Designing a minibinder against a cupin type-2 domain-containing protein

A phenylalanine on one of the target's strands, met by a cluster of binder aromatics and a methionine, is the landmark of this site. The target is a cupin type-2 domain-containing protein, and the site is a largely hydrophobic sheet bordered by loops and a helix.

Target sequence: MARTDCSPFDDVAMEFSDPATGGPVLRTMACWIQLIRPGVRTRAHRHTSSAVFHVFQGEGYTVIDGQKFEWREGDFFVVPTWAWHEFANQGPEEAILFSIQDIPVMKSLALYRDEAYEEHSGHQPVTSTFSC

Starting binder, 79 residues: GLSLYFRFGGKDYEISFSDKAQEKLYKFAYFLDELVDKSESSFSSSEDRTVLMVNLEEAMAEFMKELFGDDDFKFIIIN

Backbone model:
Amino acid sequence: MARTDCSPFDDVAMEFSDPATGGPVLRTMACWIQLIRPGVRTRAHRHTSSAVFHVFQGEGYTVIDGQKFEWREGDFFVVPTWAWHEFANQGPEEAILFSIQDIPVMKSLALYRDEAYEEHSGHQPVTSTFSC
Amino acid sequence: GLSLYFRFGGKDYEISFSDKAQEKLYKFAYFLDELVDKSESSFSSSEDRTVLMVNLEEAMAEFMKELFGDDDFKFIIIN
């Protein structure tokens, strides 16, 4: 059973949950699915947790600390600790991303921090472009 | 098994781990548990925290490559 949220940072985000507790499936990691709607560009934020993404469906890009990483189905990319990041779906279909994140570790050690990007209406200026 | 079911835009999605993928996931979670426990027992400085964060990130990246290398993870649009 998953909880569904829309957020300015993740669009439609759903976490795999432990049916017994309703919390993360594992003590040390969280598993998430994000659905990014066509034409959506999420607002940037950063957190101390790291995330590793796999693109299940679609195409788009993620801006990480001003660097634009274009991705498509089958690609992997990493959002490192404390890196500004935002997602955009430039394709005609919903983009679906799977991620694993070390949020539970950061929270259990009281290391978790989260911050919204405040400049340029929440979107990073792009200084370079790469393909995953 | 471990499954995620949701409905969005008039479509039903089911995303589930195969038995093999679920086994890999639990083994990886156990590995992370030990990594964290080992770090906590000697956790004494900002350098220790930085090393842990880097080690977790690297481990997660390697695991993701292994998880999807053999079609261990299924994605199904039901309707």
């Amino acid at each position: 059973m998953a909880r569904t949220d829309c957020s300015p940072f993740d669009d439609v985000a759903m976490e795999f949950s432990d049916p017994a507790t309703g919390g993360p499936v594992l003590r040390t990691m969280a598993c998430w699915i994000q659905l990014i709607r066509p034409g959506v560009r999420t607002r940037a934020h950063r957190h101390t947790s790291s995330a590793v993404f796999h693109v299940f469906q679609g195409e788009g890009y993620t801006v990480i600390d001003g660097q634009k990483f274009e991705w498509r189905e089958g690609d992997f990319f990493v959002v490192p600790t404390w890196a500004w990041h935002e997602f955009a779906n430039q394709g005609p279909e919903e983009a679906i991303l799977f991620s694993i994140q070390d949020i539970p570790v950061m929270k259990s050690l009281a290391l978790y921090r989260d911050e919204a990007y405040e400049e340029h209406s929440g979107h990073q200026p792009v200084t370079s472009t790469f393909s995953c | 098994g471990l499954s995620l079911y949701f409905r969005f835009g008039g479509k039903d999605y089911e995303i589930s781990f195969s038995d093999k993928a679920q086994e890999k996931l639990y083994k990886f979670a156990y590995f992370l548990d030990e990594l964290v426990d080992k770090s906590e027992s000697s956790f004494s400085s900002s350098e220790d925290r930085t090393v842990l964060m880097v080690n977790l990130e690297e481990a997660m990246a390697e695991f993701m490559k292994e998880l999807f290398g053999d079609d261990d993870f299924k994605f199904i649009i039901i309707n």

Every structure and binding effect described here is computed, not measured.

That phenylalanine is the target's Phe98. The binder lays three strands against the target's sheet, while its first helix follows the target loop from Leu26 to Met29 and its second crosses the target's Ser50, Val52 and Phe76. Each mutant is built on the best design so far, the template, and compared with it.

Next to the starting template, the Leu32Phe and Met60Pro mutant is predicted to bind far worse. The binder's Leu32 rests on target Thr28 and Met29, and its Met60 on target Ser50, Ile100, Gln101 and Asp102. The mutant cannot be placed reliably. Proline probably disrupts the second helix, though the two changes are not separated.

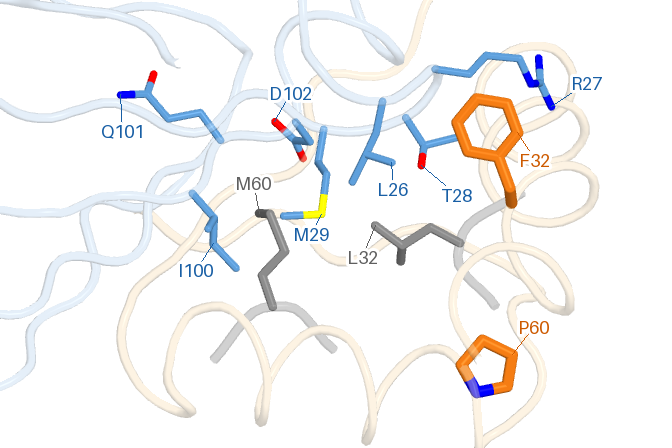
Leu32Phe and Met60Pro laid onto the template's pose, with old side chains gray, new ones orange, and target residues including Thr28, Met29 and Ile100 blue. Only one of the repeated predictions is pictured each time, with dashes for its possible hydrogen bonds; the text goes by what most predictions agree on, which may be fewer bonds.

With Leu25Tyr and Leu56Ala, predicted binding deteriorates. In the template, the binder's Leu25 touches target Leu26, and its Leu56 touches target Asp102 and Val105. Alanine may leave a gap under the second helix, but there is no dependable model of this complex to check.

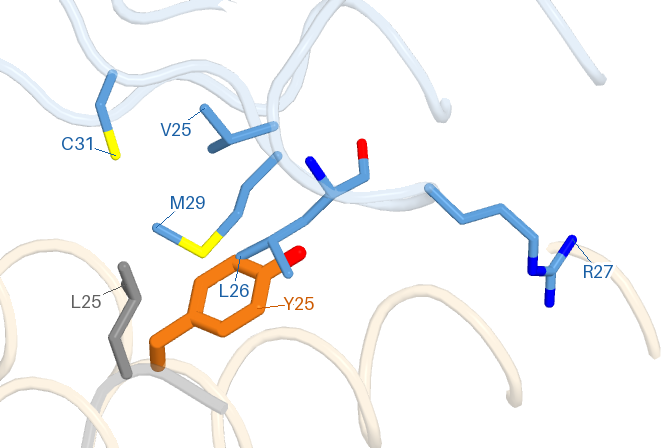
Leu25Tyr laid onto the template's pose, near target Leu26, Met29 and Cys31.

If the binder acquires Phe8Trp, the complex is expected to be more stable. On the first strand, tryptophan keeps phenylalanine's contacts with target Val12, Leu35 and Arg37 and also reaches Glu94, so the larger ring presumably covers this patch more fully. Elsewhere, binder Glu57 gains a hydrogen bond to the backbone of target Thr81, and binder Phe75 meets target Gln57. This mutant becomes the template.

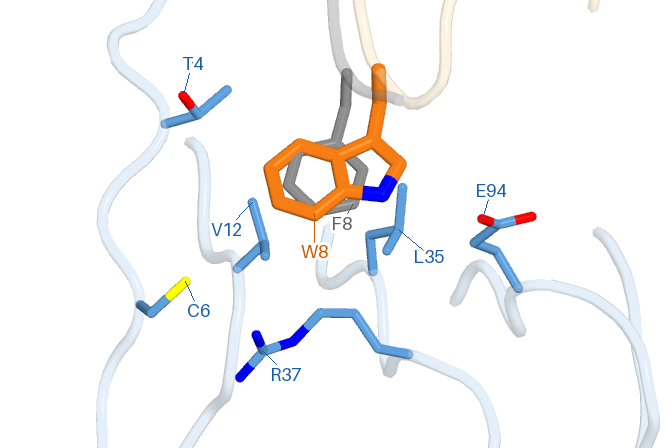
Phe8Trp with target Val12, Leu35, Arg37 and Glu94.

The Met53Tyr mutant behaves in the prediction as a severely compromised binder. This second-helix position retains target Met106 and Leu111, adds Thr48 and hydrogen-bonds to the Leu111 backbone, so the local contacts do not explain the result. Farther off, binder Leu4 and Phe17 lose some packing, perhaps because the rigid ring changes how the binder sits.

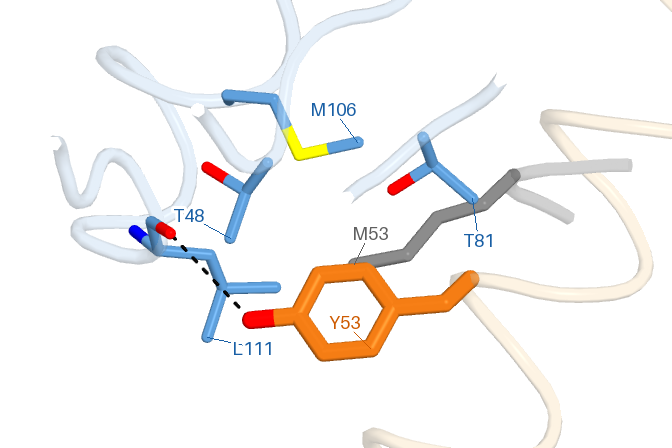
Met53Tyr among target Thr48, Thr81, Met106 and Leu111.

Leu25Phe together with Phe73Val favors binding in the model. On the first helix, residue 25 trades target Leu26 for Cys31 while staying on Met29. On the third strand, valine keeps target Phe56 but gives up Phe98. Binder Phe6 gains target Ile96 and binder Asp37 recovers a salt bridge to target Arg27, although binder Leu4 and Phe17 shed contacts. An aromatic ring suits sulfur-bearing neighbors, but neither change can take the credit alone. Both join Phe8Trp in the template.

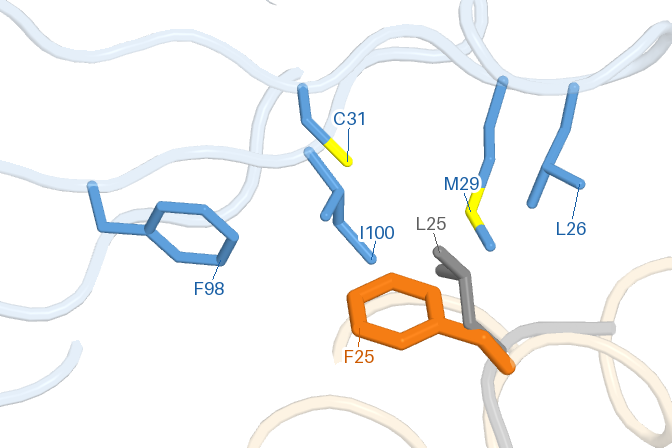
Leu25Phe with target Leu26, Met29, Cys31 and Phe98.

Compared with this template, the Met53Tyr and Glu57Asp mutant is predicted to bind far worse. Here the tyrosine loses target Leu111. Aspartate keeps the hydrogen bond to target Ser50 but, being a methylene shorter, no longer lies against Val78 and Pro80. Since Met53Tyr was already very damaging alone, the aspartate's share is uncertain.

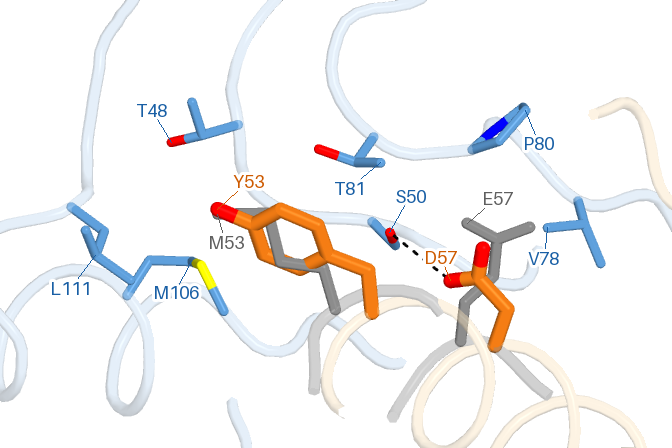
Met53Tyr and Glu57Asp with target Ser50, Val78, Pro80, Met106 and Leu111.

With Tyr13Val and Phe25Thr, computed binding deteriorates sharply. The binder's Tyr13, on the second strand, touches target Ile96, and its Phe25 covers target Met29 and Cys31. No convincing arrangement emerges for the mutant. Swapping both rings for small branched side chains plausibly removes too much hydrophobic surface.

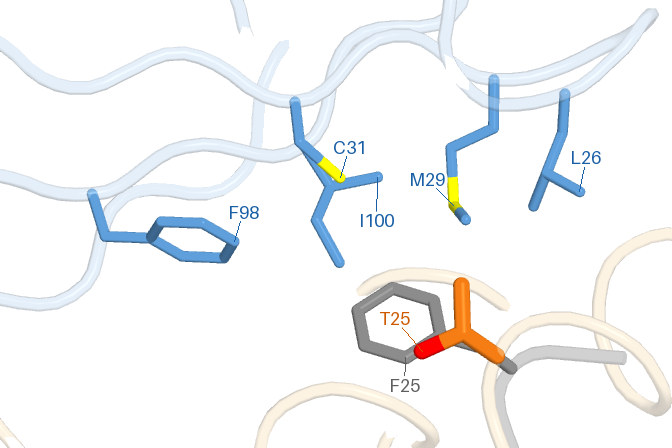
Phe25Thr near target Leu26, Met29 and Cys31.

Given Tyr26Phe and Glu57Phe, the complex is expected to be far less stable. Binder Tyr26 has no persistent target contact in the template, whereas binder Glu57 hydrogen-bonds to target Ser50 and lies along Val78 and Pro80. Suspicion therefore falls on position 57, where phenylalanine cannot make that bond, but the mutant's placement is too uncertain to confirm it.

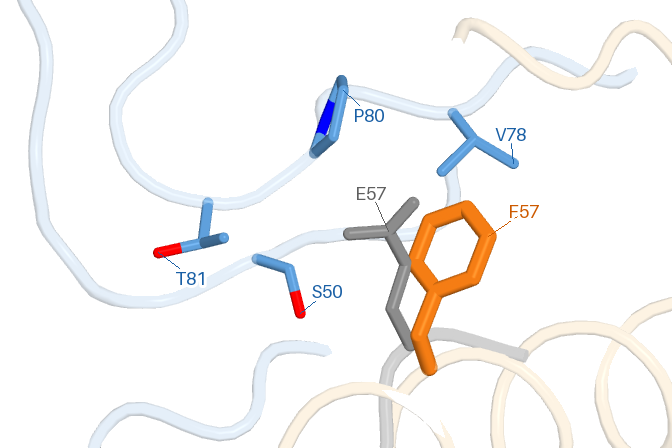
Glu57Phe with target Ser50, Val78, Pro80 and Thr81.

The Phe6Trp and Glu57Thr mutant is modelled as a much poorer binder. On the first strand, tryptophan keeps target Met14 and Ile33 but loses Ile96. Threonine, like aspartate, preserves the bond to target Ser50 while losing Val78 and Pro80. Glutamate's length may thus matter as well as its polar tip, though the tryptophan could also be responsible.

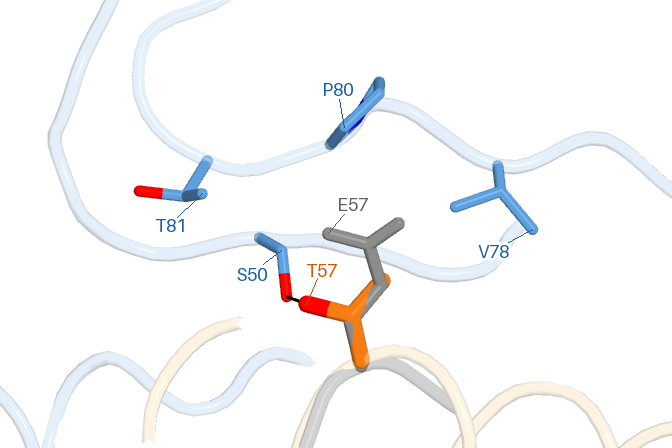
Glu57Thr with target Ser50, Val78, Pro80 and Thr81.

Ala61Lys with Met64Gln, both in the second helix, is predicted to disfavor binding. The alanine only grazes target Val52 and Val78, and lysine finds no lasting partner. The methionine spreads across target Val52, Phe53, His54, Phe76, Phe98 and Ile100, whereas glutamine meets just Val52, Phe76 and Val78. A polar amide seems a poor match for so greasy a surface, although the lysine may contribute.

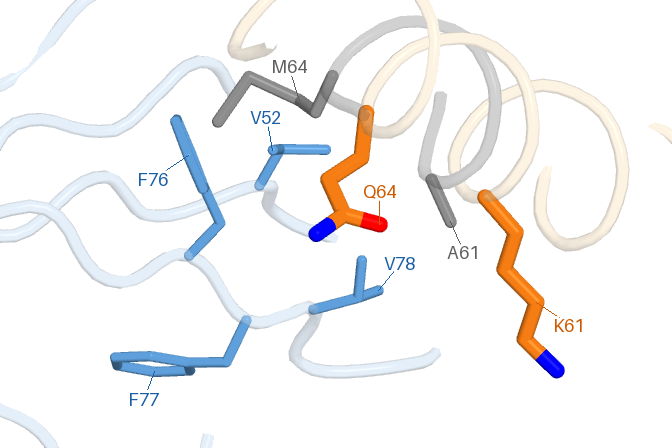
Ala61Lys and Met64Gln with target Val52, Phe76 and Val78, the old binder laid onto the new pose.

Beside the template, the Glu40Ala and Met60Gln mutant is computed to bind far worse. Binder Glu40 leans on target Leu109, and binder Met60 fits between target Ser50 and the stretch from Ile100 to Asp102. As with proline at 60, no trustworthy complex results. That hints at a need for methionine's flexible, nonpolar chain, but both replacements come with another change.

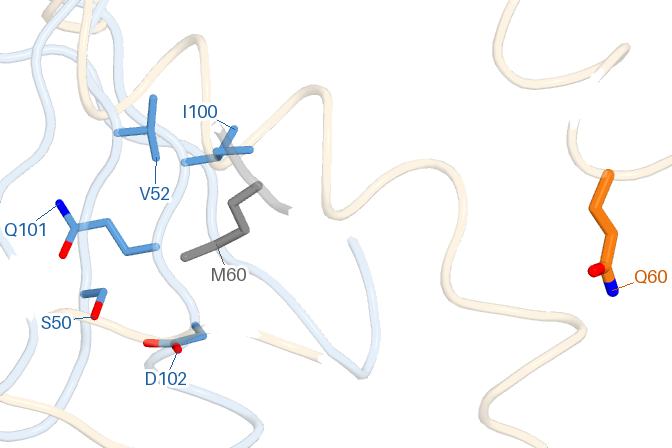
Met60Gln laid onto the template's pose, with target Ser50, Ile100, Gln101 and Asp102.

With Ala29Gly, predicted binding remains about the same. The alanine, on the first helix, contacts target Leu26, while glycine merely brushes Leu26 and Thr28. The methyl group apparently contributes little, and the template keeps its alanine.

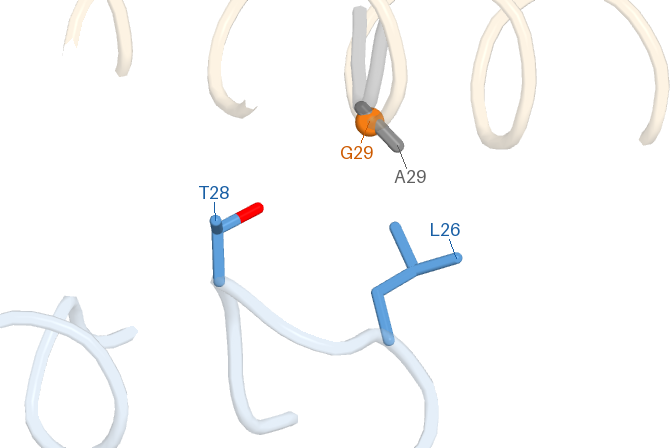
Ala29Gly beside target Leu26 and Thr28.

Should the binder take on Arg49Lys and Phe75Val, the modelled complex becomes far less stable. Lysine maintains arginine's contact from the second helix to target Leu111. On the third strand, valine holds target Phe56 but falls short of Ile96, which binder Phe6 also loses. The missing ring looks the likelier cause, although it is not tested alone.

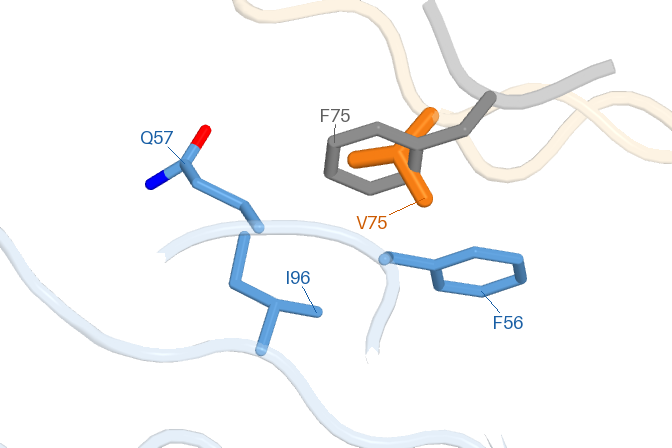
Phe75Val with target Phe56, Gln57 and Ile96.

Phe28His gives what is predicted to be a badly weakened binder. The phenylalanine, on the first helix, lies against target Met29, while histidine makes no sustained contact and the binder shifts. Its Phe25 moves from target Met29 and Cys31 to Leu26, and its Asp33 loses the salt bridge to target Arg27. A nonpolar ring here appears to position the helix along the target loop.

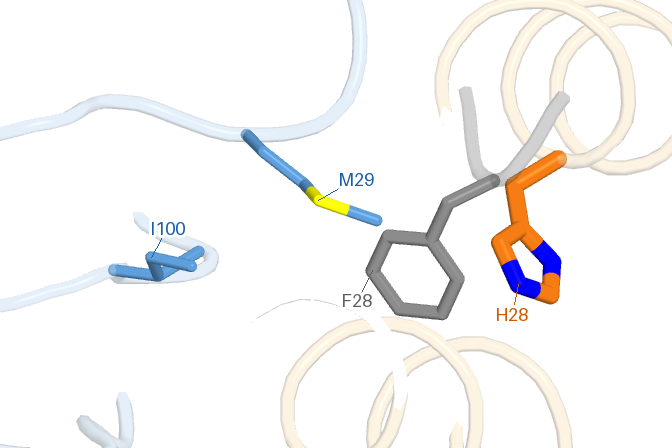
Phe28His near target Met29 and Ile100.

Leu56Lys, in the second helix, strongly disfavors computed binding. The leucine sits against target Asp102 and Val105, and with lysine the binder finds no well-defined position. One might expect a salt bridge to the aspartate, but this spot seems to need nonpolar bulk, which also fits the earlier mutant containing Leu56Ala.

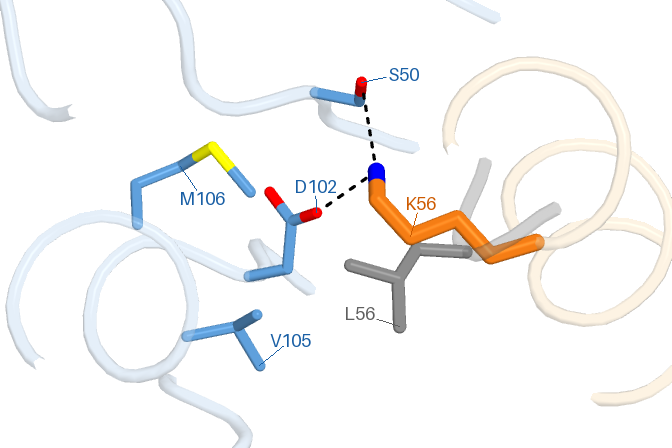
Leu56Lys with target Ser50, Asp102, Val105 and Met106.

With Phe68Ala, predicted binding falls steeply. From the second helix, the phenylalanine nests among target His54, Phe56, Phe76 and Phe98, and alanine holds none of them. Binder Met64 also loses target Phe53. Emptying this aromatic cluster is the likely cost, and gains elsewhere, including a hydrogen bond from binder Trp8 to target Glu94, do not compensate.

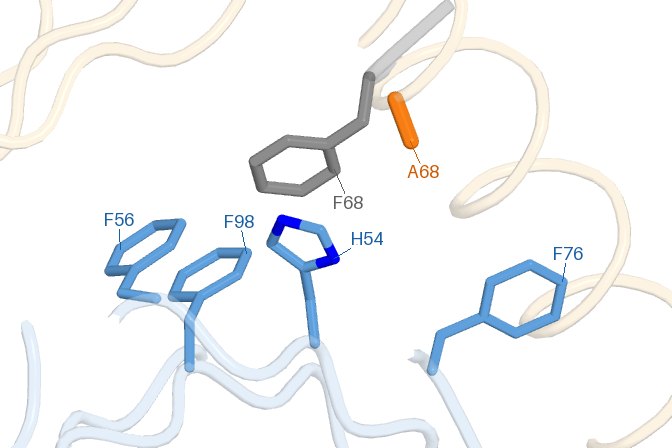
Phe68Ala among target His54, Phe56, Phe76 and Phe98.

Tyr13Phe with Phe75Tyr, in the binder's strands, is expected to disfavor binding. Without its hydroxyl, residue 13 no longer holds target Ile96. The new tyrosine keeps target Phe56 and Ile96 and hydrogen-bonds to Gln57, but binder Phe6 slips off target Ile96. Thinner packing around that isoleucine may outweigh the added bond.

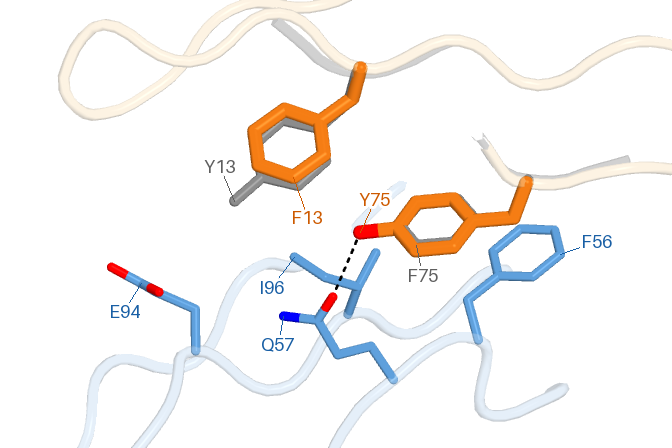
Tyr13Phe and Phe75Tyr with target Phe56, Gln57, Glu94 and Ile96.

The best design carries Phe8Trp, Leu25Phe and Phe73Val. It is predicted to bind far better than the starting binder, through a confidently modelled interface.

Final sequence: GLSLYFRWGGKDYEISFSDKAQEKFYKFAYFLDELVDKSESSFSSSEDRTVLMVNLEEAMAEFMKELFGDDDVKFIIIN

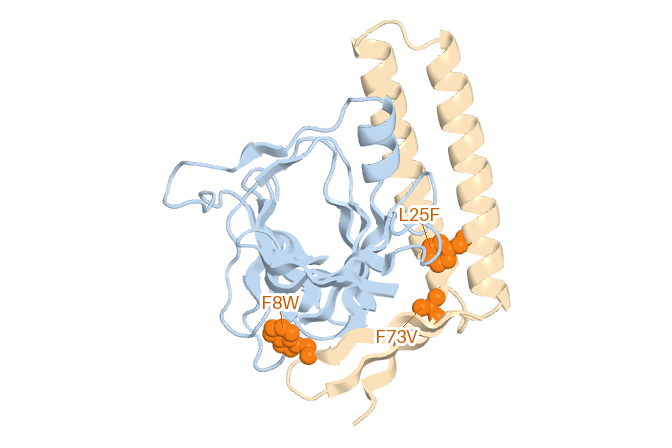
The whole final complex, target pale blue and binder pale orange, with the Phe8Trp, Leu25Phe and Phe73Val side chains as orange spheres.

For this target, the predictions favor broad hydrophobic coverage. The clearest evidence, from single changes, supports binder Trp8 over target Val12, Leu35 and Arg37, binder Phe28 against target Met29, and binder Phe68 in the aromatic cluster around target Phe98. Facing the target's helix at Val105 and Met106, the binder does best with nonpolar, nonaromatic Leu56 and Met53.

Paired changes suggest, less firmly, phenylalanine at binder position 25, methionines at 60 and 64, and the binder's Phe6, Tyr13 and Phe75 around target Ile96. They also support a glutamate at 57, long enough to bond to target Ser50 while lying along Val78 and Pro80. Smaller side chains are tolerated at binder position 29 and, alongside Leu25Phe, at 73. The predictions argue against proline in the second helix, polar or charged replacements at the hydrophobic anchors, and trimming the rings that cover the target. An extra hydrogen bond is not reason enough for a change, since mutants that gain one through tyrosine at binder position 53 or 75 are still predicted to bind less well.